# Side-chain replacements in a minibinder against a DUF559 protein

The target was a bacterial DUF559 domain-containing protein.

Target sequence: MRKIIPYNQDLVAYAKELRNNMTLGEIAIWREIKGKKLGVRFTRQIPIDRYIVDFYCKDLYLAIEVDGSIHFKEGHQEKDMKRQNQLKSLGVTVIRFSDLDVKNNLDWVLKEIKIEIEKLKPTPSPSQEGKSSEL

Starting minibinder: PLDVVRAQGFDERALEDIVDGLAVFLGNPALTADDIKDMTASRDAAGRMVFDFVHKASGRWFRATYSAMLDDFDVDEIPPQ

This is the structural model for those sequences.
Amino acid sequence: MRKIIPYNQDLVAYAKELRNNMTLGEIAIWREIKGKKLGVRFTRQIPIDRYIVDFYCKDLYLAIEVDGSIHFKEGHQEKDMKRQNQLKSLGVTVIRFSDLDVKNNLDWVLKEIKIEIEKLKPTPSPSQEGKSSEL
Amino acid sequence: PLDVVRAQGFDERALEDIVDGLAVFLGNPALTADDIKDMTASRDAAGRMVFDFVHKASGRWFRATYSAMLDDFDVDEIPPQ
């Protein structure tokens, strides 16, 4: 089930920089999802292909991204769509939240993440029901 | 390594977090605690909890520094100890 998605090794240094300099929105989400708090394990600031995603669950191929308002500039929507389409072509589901949503409505953000986790879990069969219920 | 983190008041989750940090550094998401050895605990100049250890397969030395803000570790490569 789990395949290692290739990435540019040069991104490792950038991933480390981002882990050391997380935004407040990223910190807020991380504190609520780390340690399997939502039933699956996320890692932070992980390289995938040519991108670094904010949070990634390798078991579900699920990426969560927080778009900081300081980082938004005109024209970035096209680049964001290209990024999302390229990650999707690699089998990665990406859900994105604005920094404003995280700041003002963290409970809603976490609810949406939980919904996506449930969508991506394998559908249980009678022989596998116990595994899925543990998430 | 589990006994080392426990002696400092952490649990198995801390060891999993350290391994995850190393996995990102090495680009190897399949790493487990069995892939590291020779862990020791100390404090850095700022008083932060530090775990130094060795990646078995490469012999390379690493340092996991605890961040209380994130309740997580940042892993860096260090010279051989």

All structures and binding outcomes were computed rather than measured.

## V24->I + A30->I

V24->I + A30->I was predicted to strengthen binding. The starting design had no reliable pose, whereas here I24, in binder helix 2, packed against target V12 and P47 and made a backbone hydrogen bond to Y7. Binder loop residue I30 only grazed target R2 and I4. Added nonpolar surface may have helped seat the variant, which became the parent.

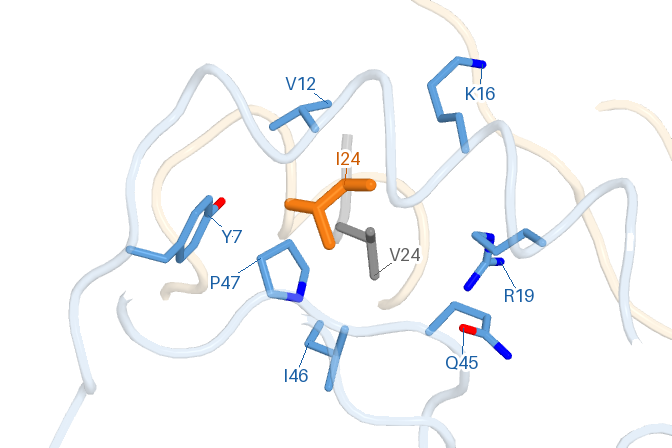
V24->I near target Y7, V12 and P47, with the old side chain gray, the new one orange and target residues blue. These views use one predicted model apiece and draw its polar contacts as dashes; the discussion ignores those that don't recur across predictions.

## L70->W + D72->E

L70->W + D72->E came out behind the parent in the prediction and could not be placed confidently. The binder's loop residue L70 had packed against target M22, I27 and W30, and its D72, in strand 4, had formed a salt bridge with target R44. Both replacements were larger, suggesting a limit on size or reach.

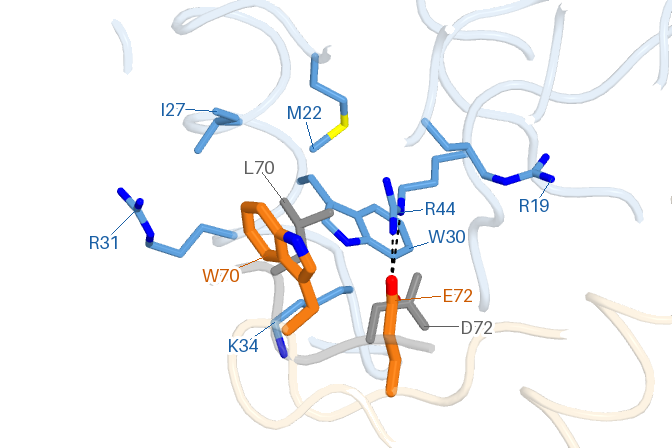
L70->W + D72->E beside target M22, I27, W30 and R44.

## N28->D + D71->T

The N28->D + D71->T variant performed far worse than the parent in the model, leaving no dependable pose. Binder loop residue N28 had hydrogen-bonded to the backbone of target P47, and D71, in binder strand 4, had paired with target K34. Aspartate cannot donate to a backbone carbonyl, and threonine lacks a charge, so either could have contributed.

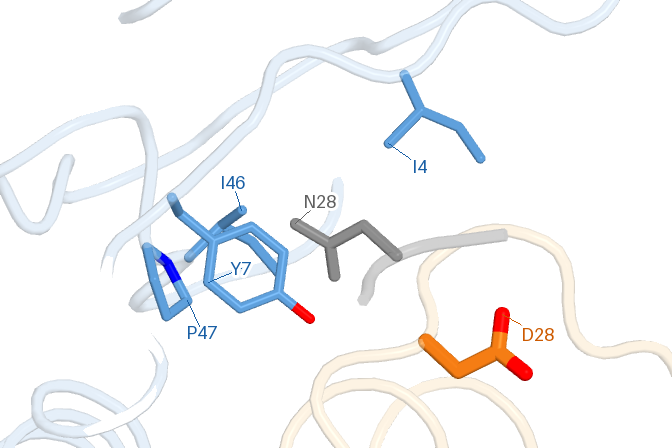
N28->D near target Y7 and P47.

## I24->E + D76->E

With I24->E + D76->E, predicted binding weakened sharply and the pose became uncertain. A carboxylate probably suited target V12 and P47 poorly. In binder strand 4, E76 kept the charge with which D76 had bridged to target K16, but altered its reach.

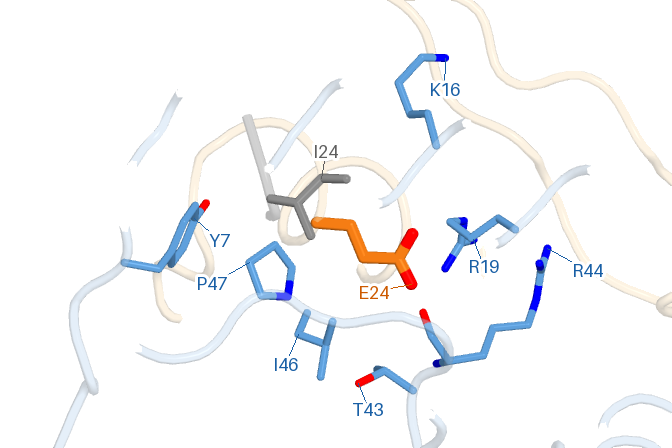
I24->E near target Y7, I46 and P47, with the variant superimposed on the parent's pose.

## D20->L + D71->S

The computed effect of D20->L + D71->S was a large reduction in binding, with no settled pose. D20, in binder helix 2, had paired with target R41 and packed against T43, while binder D71 had paired with target K34. Neither neutral replacement could preserve a salt bridge.

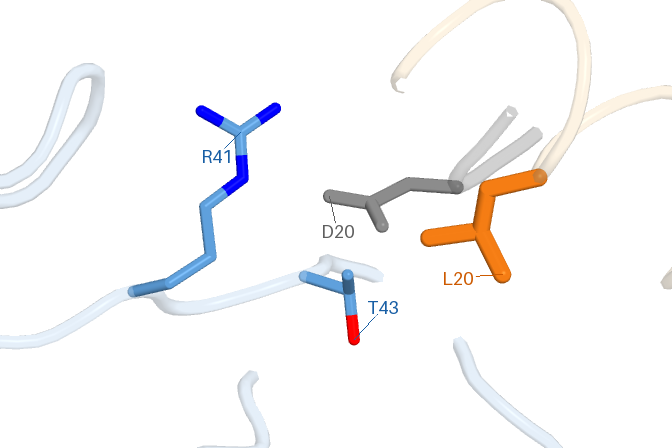
D20->L beside target R41 and T43.

## F25->E + M69->L

F25->E + M69->L made the binder inferior to the parent in predicted binding. F25, in binder helix 2, had packed against target V12 and K16, whereas E25 formed a salt bridge with K16 but left V12. Binder loop residue L69 lost methionine's packing on target I27 and backbone bond to R31. New charge pairs, including binder D74 with target R19, apparently did not compensate.

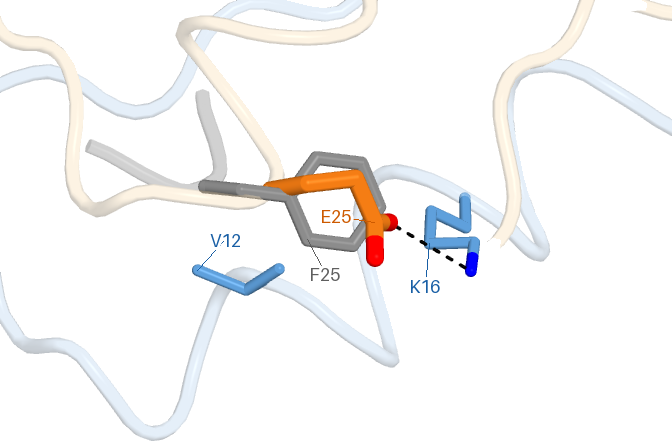
F25->E beside target V12 and K16.

## S67->D + D72->Y

S67->D + D72->Y was expected to weaken binding greatly, and no credible pose emerged. S67, in binder strand 3, had made no consistent target contact. Tyrosine at binder position 72 put a bulky, neutral ring where aspartate had met target W30 and R44, making it the likelier, though unisolated, cause.

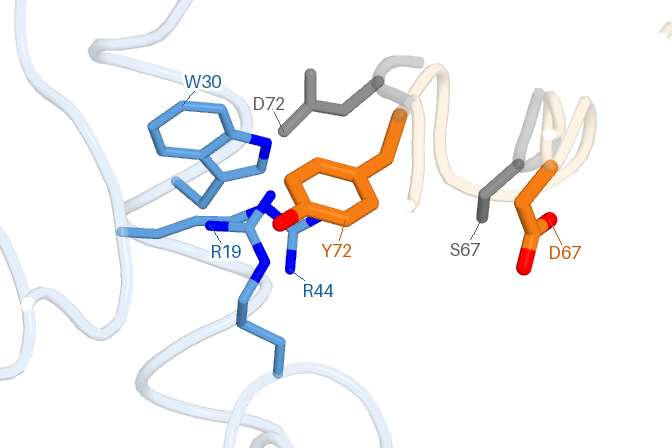
S67->D + D72->Y with target R19, W30 and R44, the variant superimposed on the parent's pose.

## G27->M + A68->Y

G27->M + A68->Y fell behind the parent in the calculation. Binder loop residue M27 kept glycine's backbone bond to target Y7 and added packing against Y7 and Q9, but neighboring binder N28 lost its hold on Y7 and P47. Binder Y68 found no stable contact where alanine had brushed target R31. Replacing the flexible glycine may have distorted its loop.

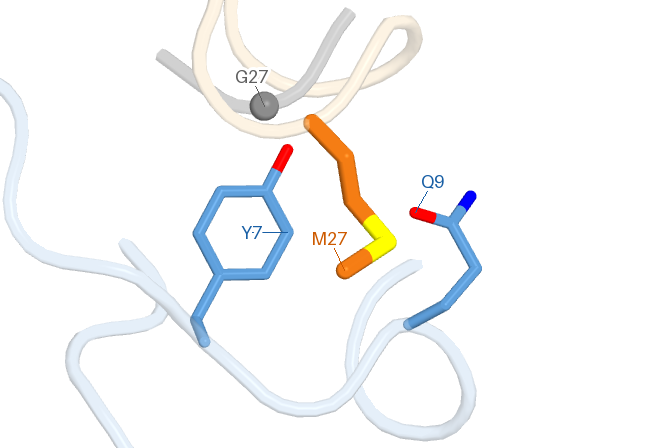
G27->M beside target Y7 and Q9.

## E16->P + D71->G

The E16->P + D71->G variant was predicted to bind less well than the parent. The binder lost the salt bridges from E16, in helix 2, to target R41 and from D71 to target K34, although a pose survived. Proline may also have disturbed the helix.

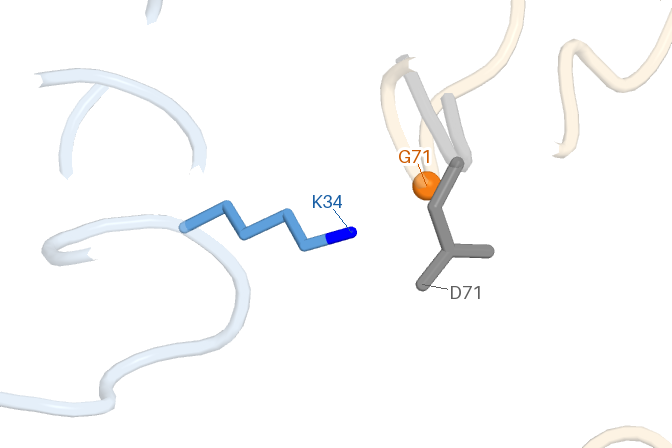
D71->G beside target K34.

## L70->A + D71->G

With L70->A + D71->G, modelled binding dropped steeply and no reliable pose remained. The preceding variant had kept a pose with the same glycine, which implicated binder L70. Alanine was probably too small to cover target M22, I27 and W30.

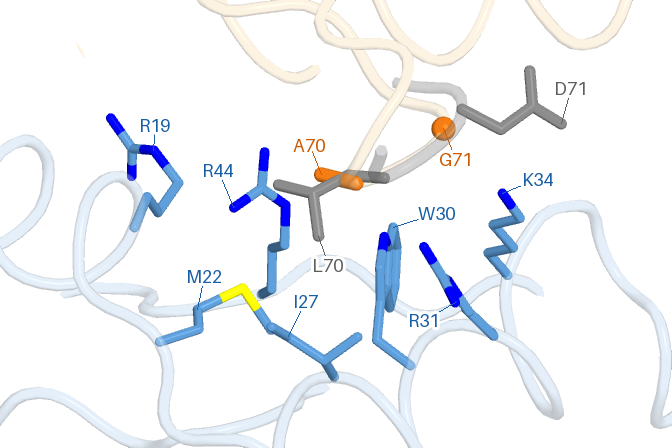
L70->A + D71->G beside target M22, I27, W30 and K34.

## L26->M + N28->D

The predicted effect of L26->M + N28->D was weaker binding. Position 26, in binder helix 2, barely reached the target with either side chain. Binder D28 kept neither asparagine's packing on target Y7 nor its bond to P47, consistent with a need for the amide.

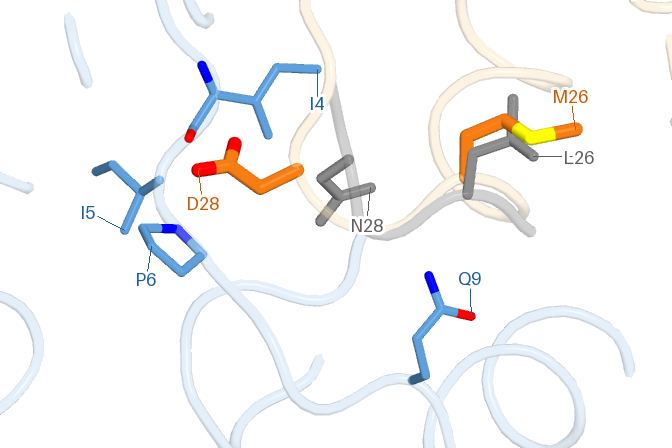
L26->M + N28->D near target I4, P6 and Q9, with the parent superimposed on the variant's pose.

## E16->Y + D17->Q

E16->Y + D17->Q left the binder inferior to the parent in the model. Both acids in binder helix 2 had formed salt bridges with target R41. Y16 packed against that arginine and made a backbone hydrogen bond to it, while Q17 scarcely touched it. Neutral contacts seemed a poor substitute for complementary charge.

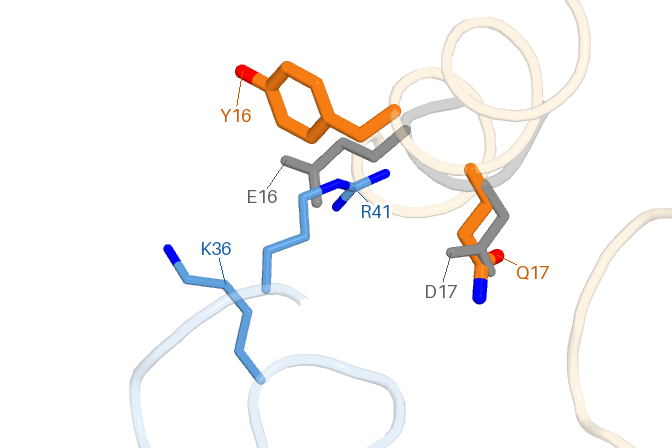
E16->Y + D17->Q near target K36 and R41.

## E16->L + N28->D

E16->L + N28->D was predicted to weaken binding severely, and its pose was unresolved. The binder gave up both an acid facing target R41 and the amide that had bonded to target P47. Since D28 had earlier allowed a pose, these losses may have compounded.

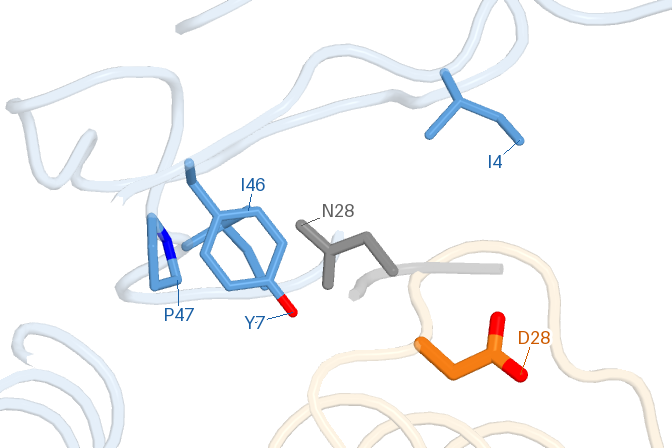
N28->D with target I4, Y7, I46 and P47.

## F25->A + M69->E

F25->A + M69->E came out below the parent in predicted binding. Binder A25 only brushed target V12, where phenylalanine had covered V12 and K16. Binder E69 lost the packing on target I27 and formed no salt bridge with nearby R31 or K34. Reduced nonpolar contact was a plausible cause.

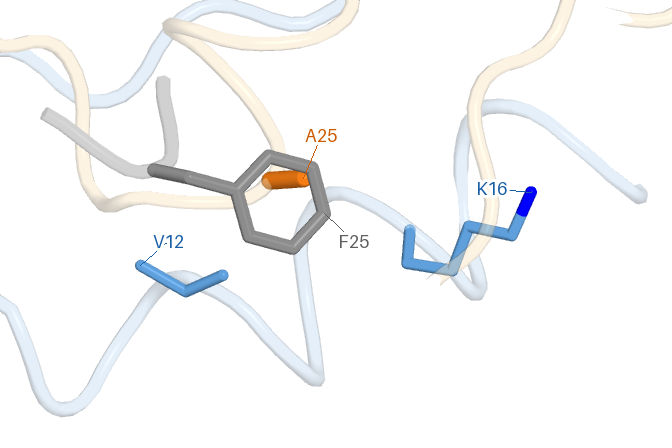
F25->A beside target V12 and K16.

## I24->L + L70->T

The I24->L + L70->T variant performed worse than the parent in the calculation. Binder L24 kept its contacts with target Y7 and P47 but shifted from V12 toward A15, K16 and R19. Smaller and more polar than leucine, binder T70 merely skimmed target M22, I27 and W30, which probably loosened that patch.

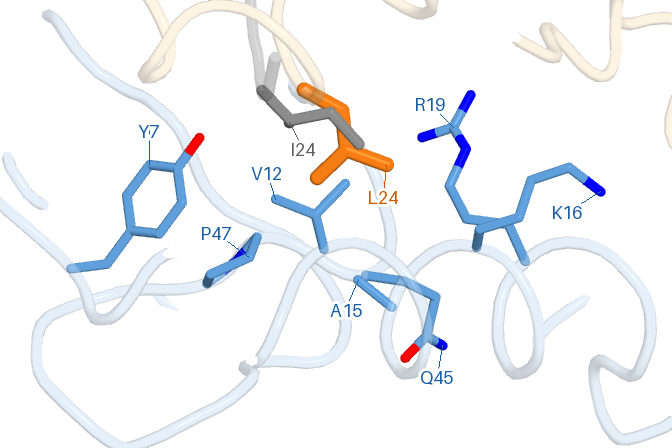
I24->L among target V12, A15, K16, R19 and P47.

## N28->W + D72->Q

With N28->W + D72->Q, predicted binding fell markedly and the binder had no well-defined position. Tryptophan may have crowded the binder loop beside target Y7 and P47, while glutamine could not maintain the salt bridge to target R44.

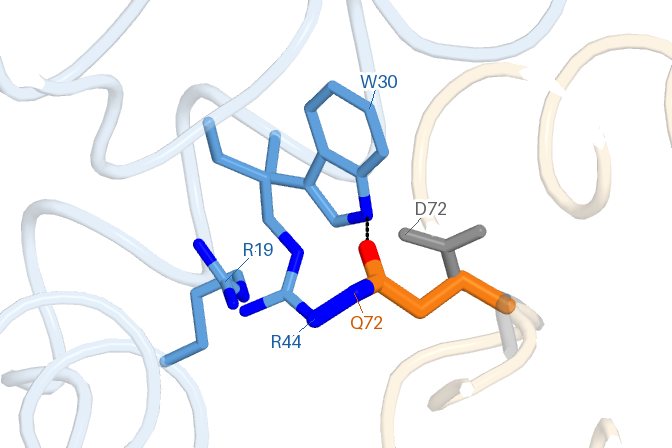
D72->Q beside target W30 and R44.

## E16->D + M69->L

The computed effect of E16->D + M69->L was improved binding, and this variant became the parent. The contacts did not explain the gain. Binder D16 only grazed target R41, and binder L69 barely met target I27 and R31. Aspartate did preserve the negative charge that proline, tyrosine and leucine had removed.

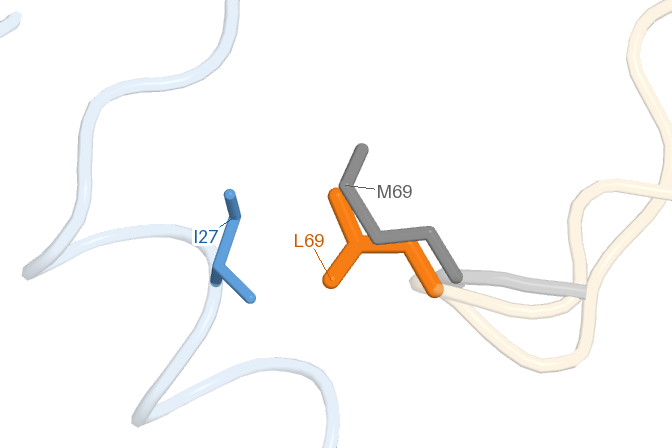
M69->L beside target I27.

## R13->E + L26->T

R13->E + L26->T made the binder superior to the parent in predicted binding, and both replacements were kept. In binder helix 2, R13 had lain near the like-charged target R41, whereas E13 formed a salt bridge with it. Binder T26 remained peripheral. Contacts around target Y7 rearranged, with binder A23 gaining packing there and binder F25 a backbone bond to target Q9. Charge reversal was the most evident explanation, although it was not tested alone.

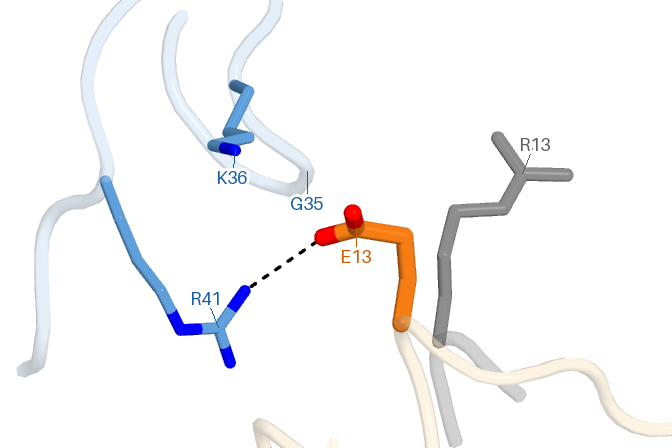
R13->E near target G35, K36 and R41.

## The final design and the target's preferences

The best design carried R13->E + E16->D + V24->I + L26->T + A30->I + M69->L. It had a confidently modelled interface and far better predicted binding than the start.

Final sequence: PLDVVRAQGFDEEALDDIVDGLAIFTGNPILTADDIKDMTASRDAAGRMVFDFVHKASGRWFRATYSALLDDFDVDEIPPQ

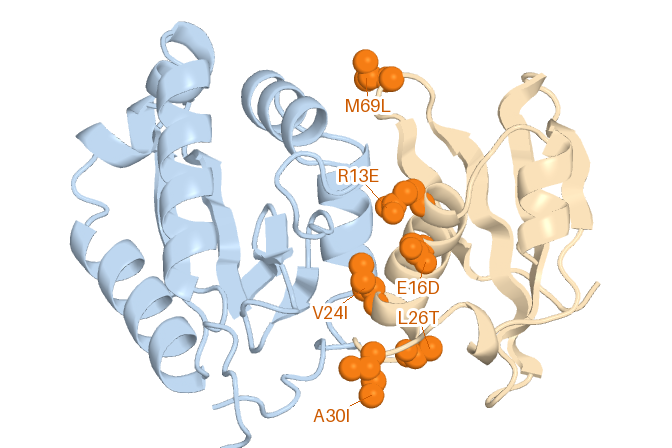
The final complex, with the target pale blue, the binder pale orange and side chains that differ from the start as orange spheres.

The predictions favored acidic side chains facing the target's basic surface. Binder E13, D17 and D20 paired with target R41, with D16 alongside. In binder strand 4, D71 paired with target K34, D72 and D74 with R44, and D76 with K16.

They also favored well-fitted nonpolar residues: binder I24 against target V12, I46 and P47, F25 against V12, and L70 against M22, I27 and W30. The binder loop near target I4 and Y7 fared best with G27 and N28 retained, while P29 and I30 supplied packing.

The changes to avoid, according to the predictions, were neutralizing the interface acids, lengthening D72, putting charge at binder positions 24 or 25, resizing L70, and placing an acid or a bulky ring at position 28. Because replacements always came in pairs, each of these preferences remained an inference.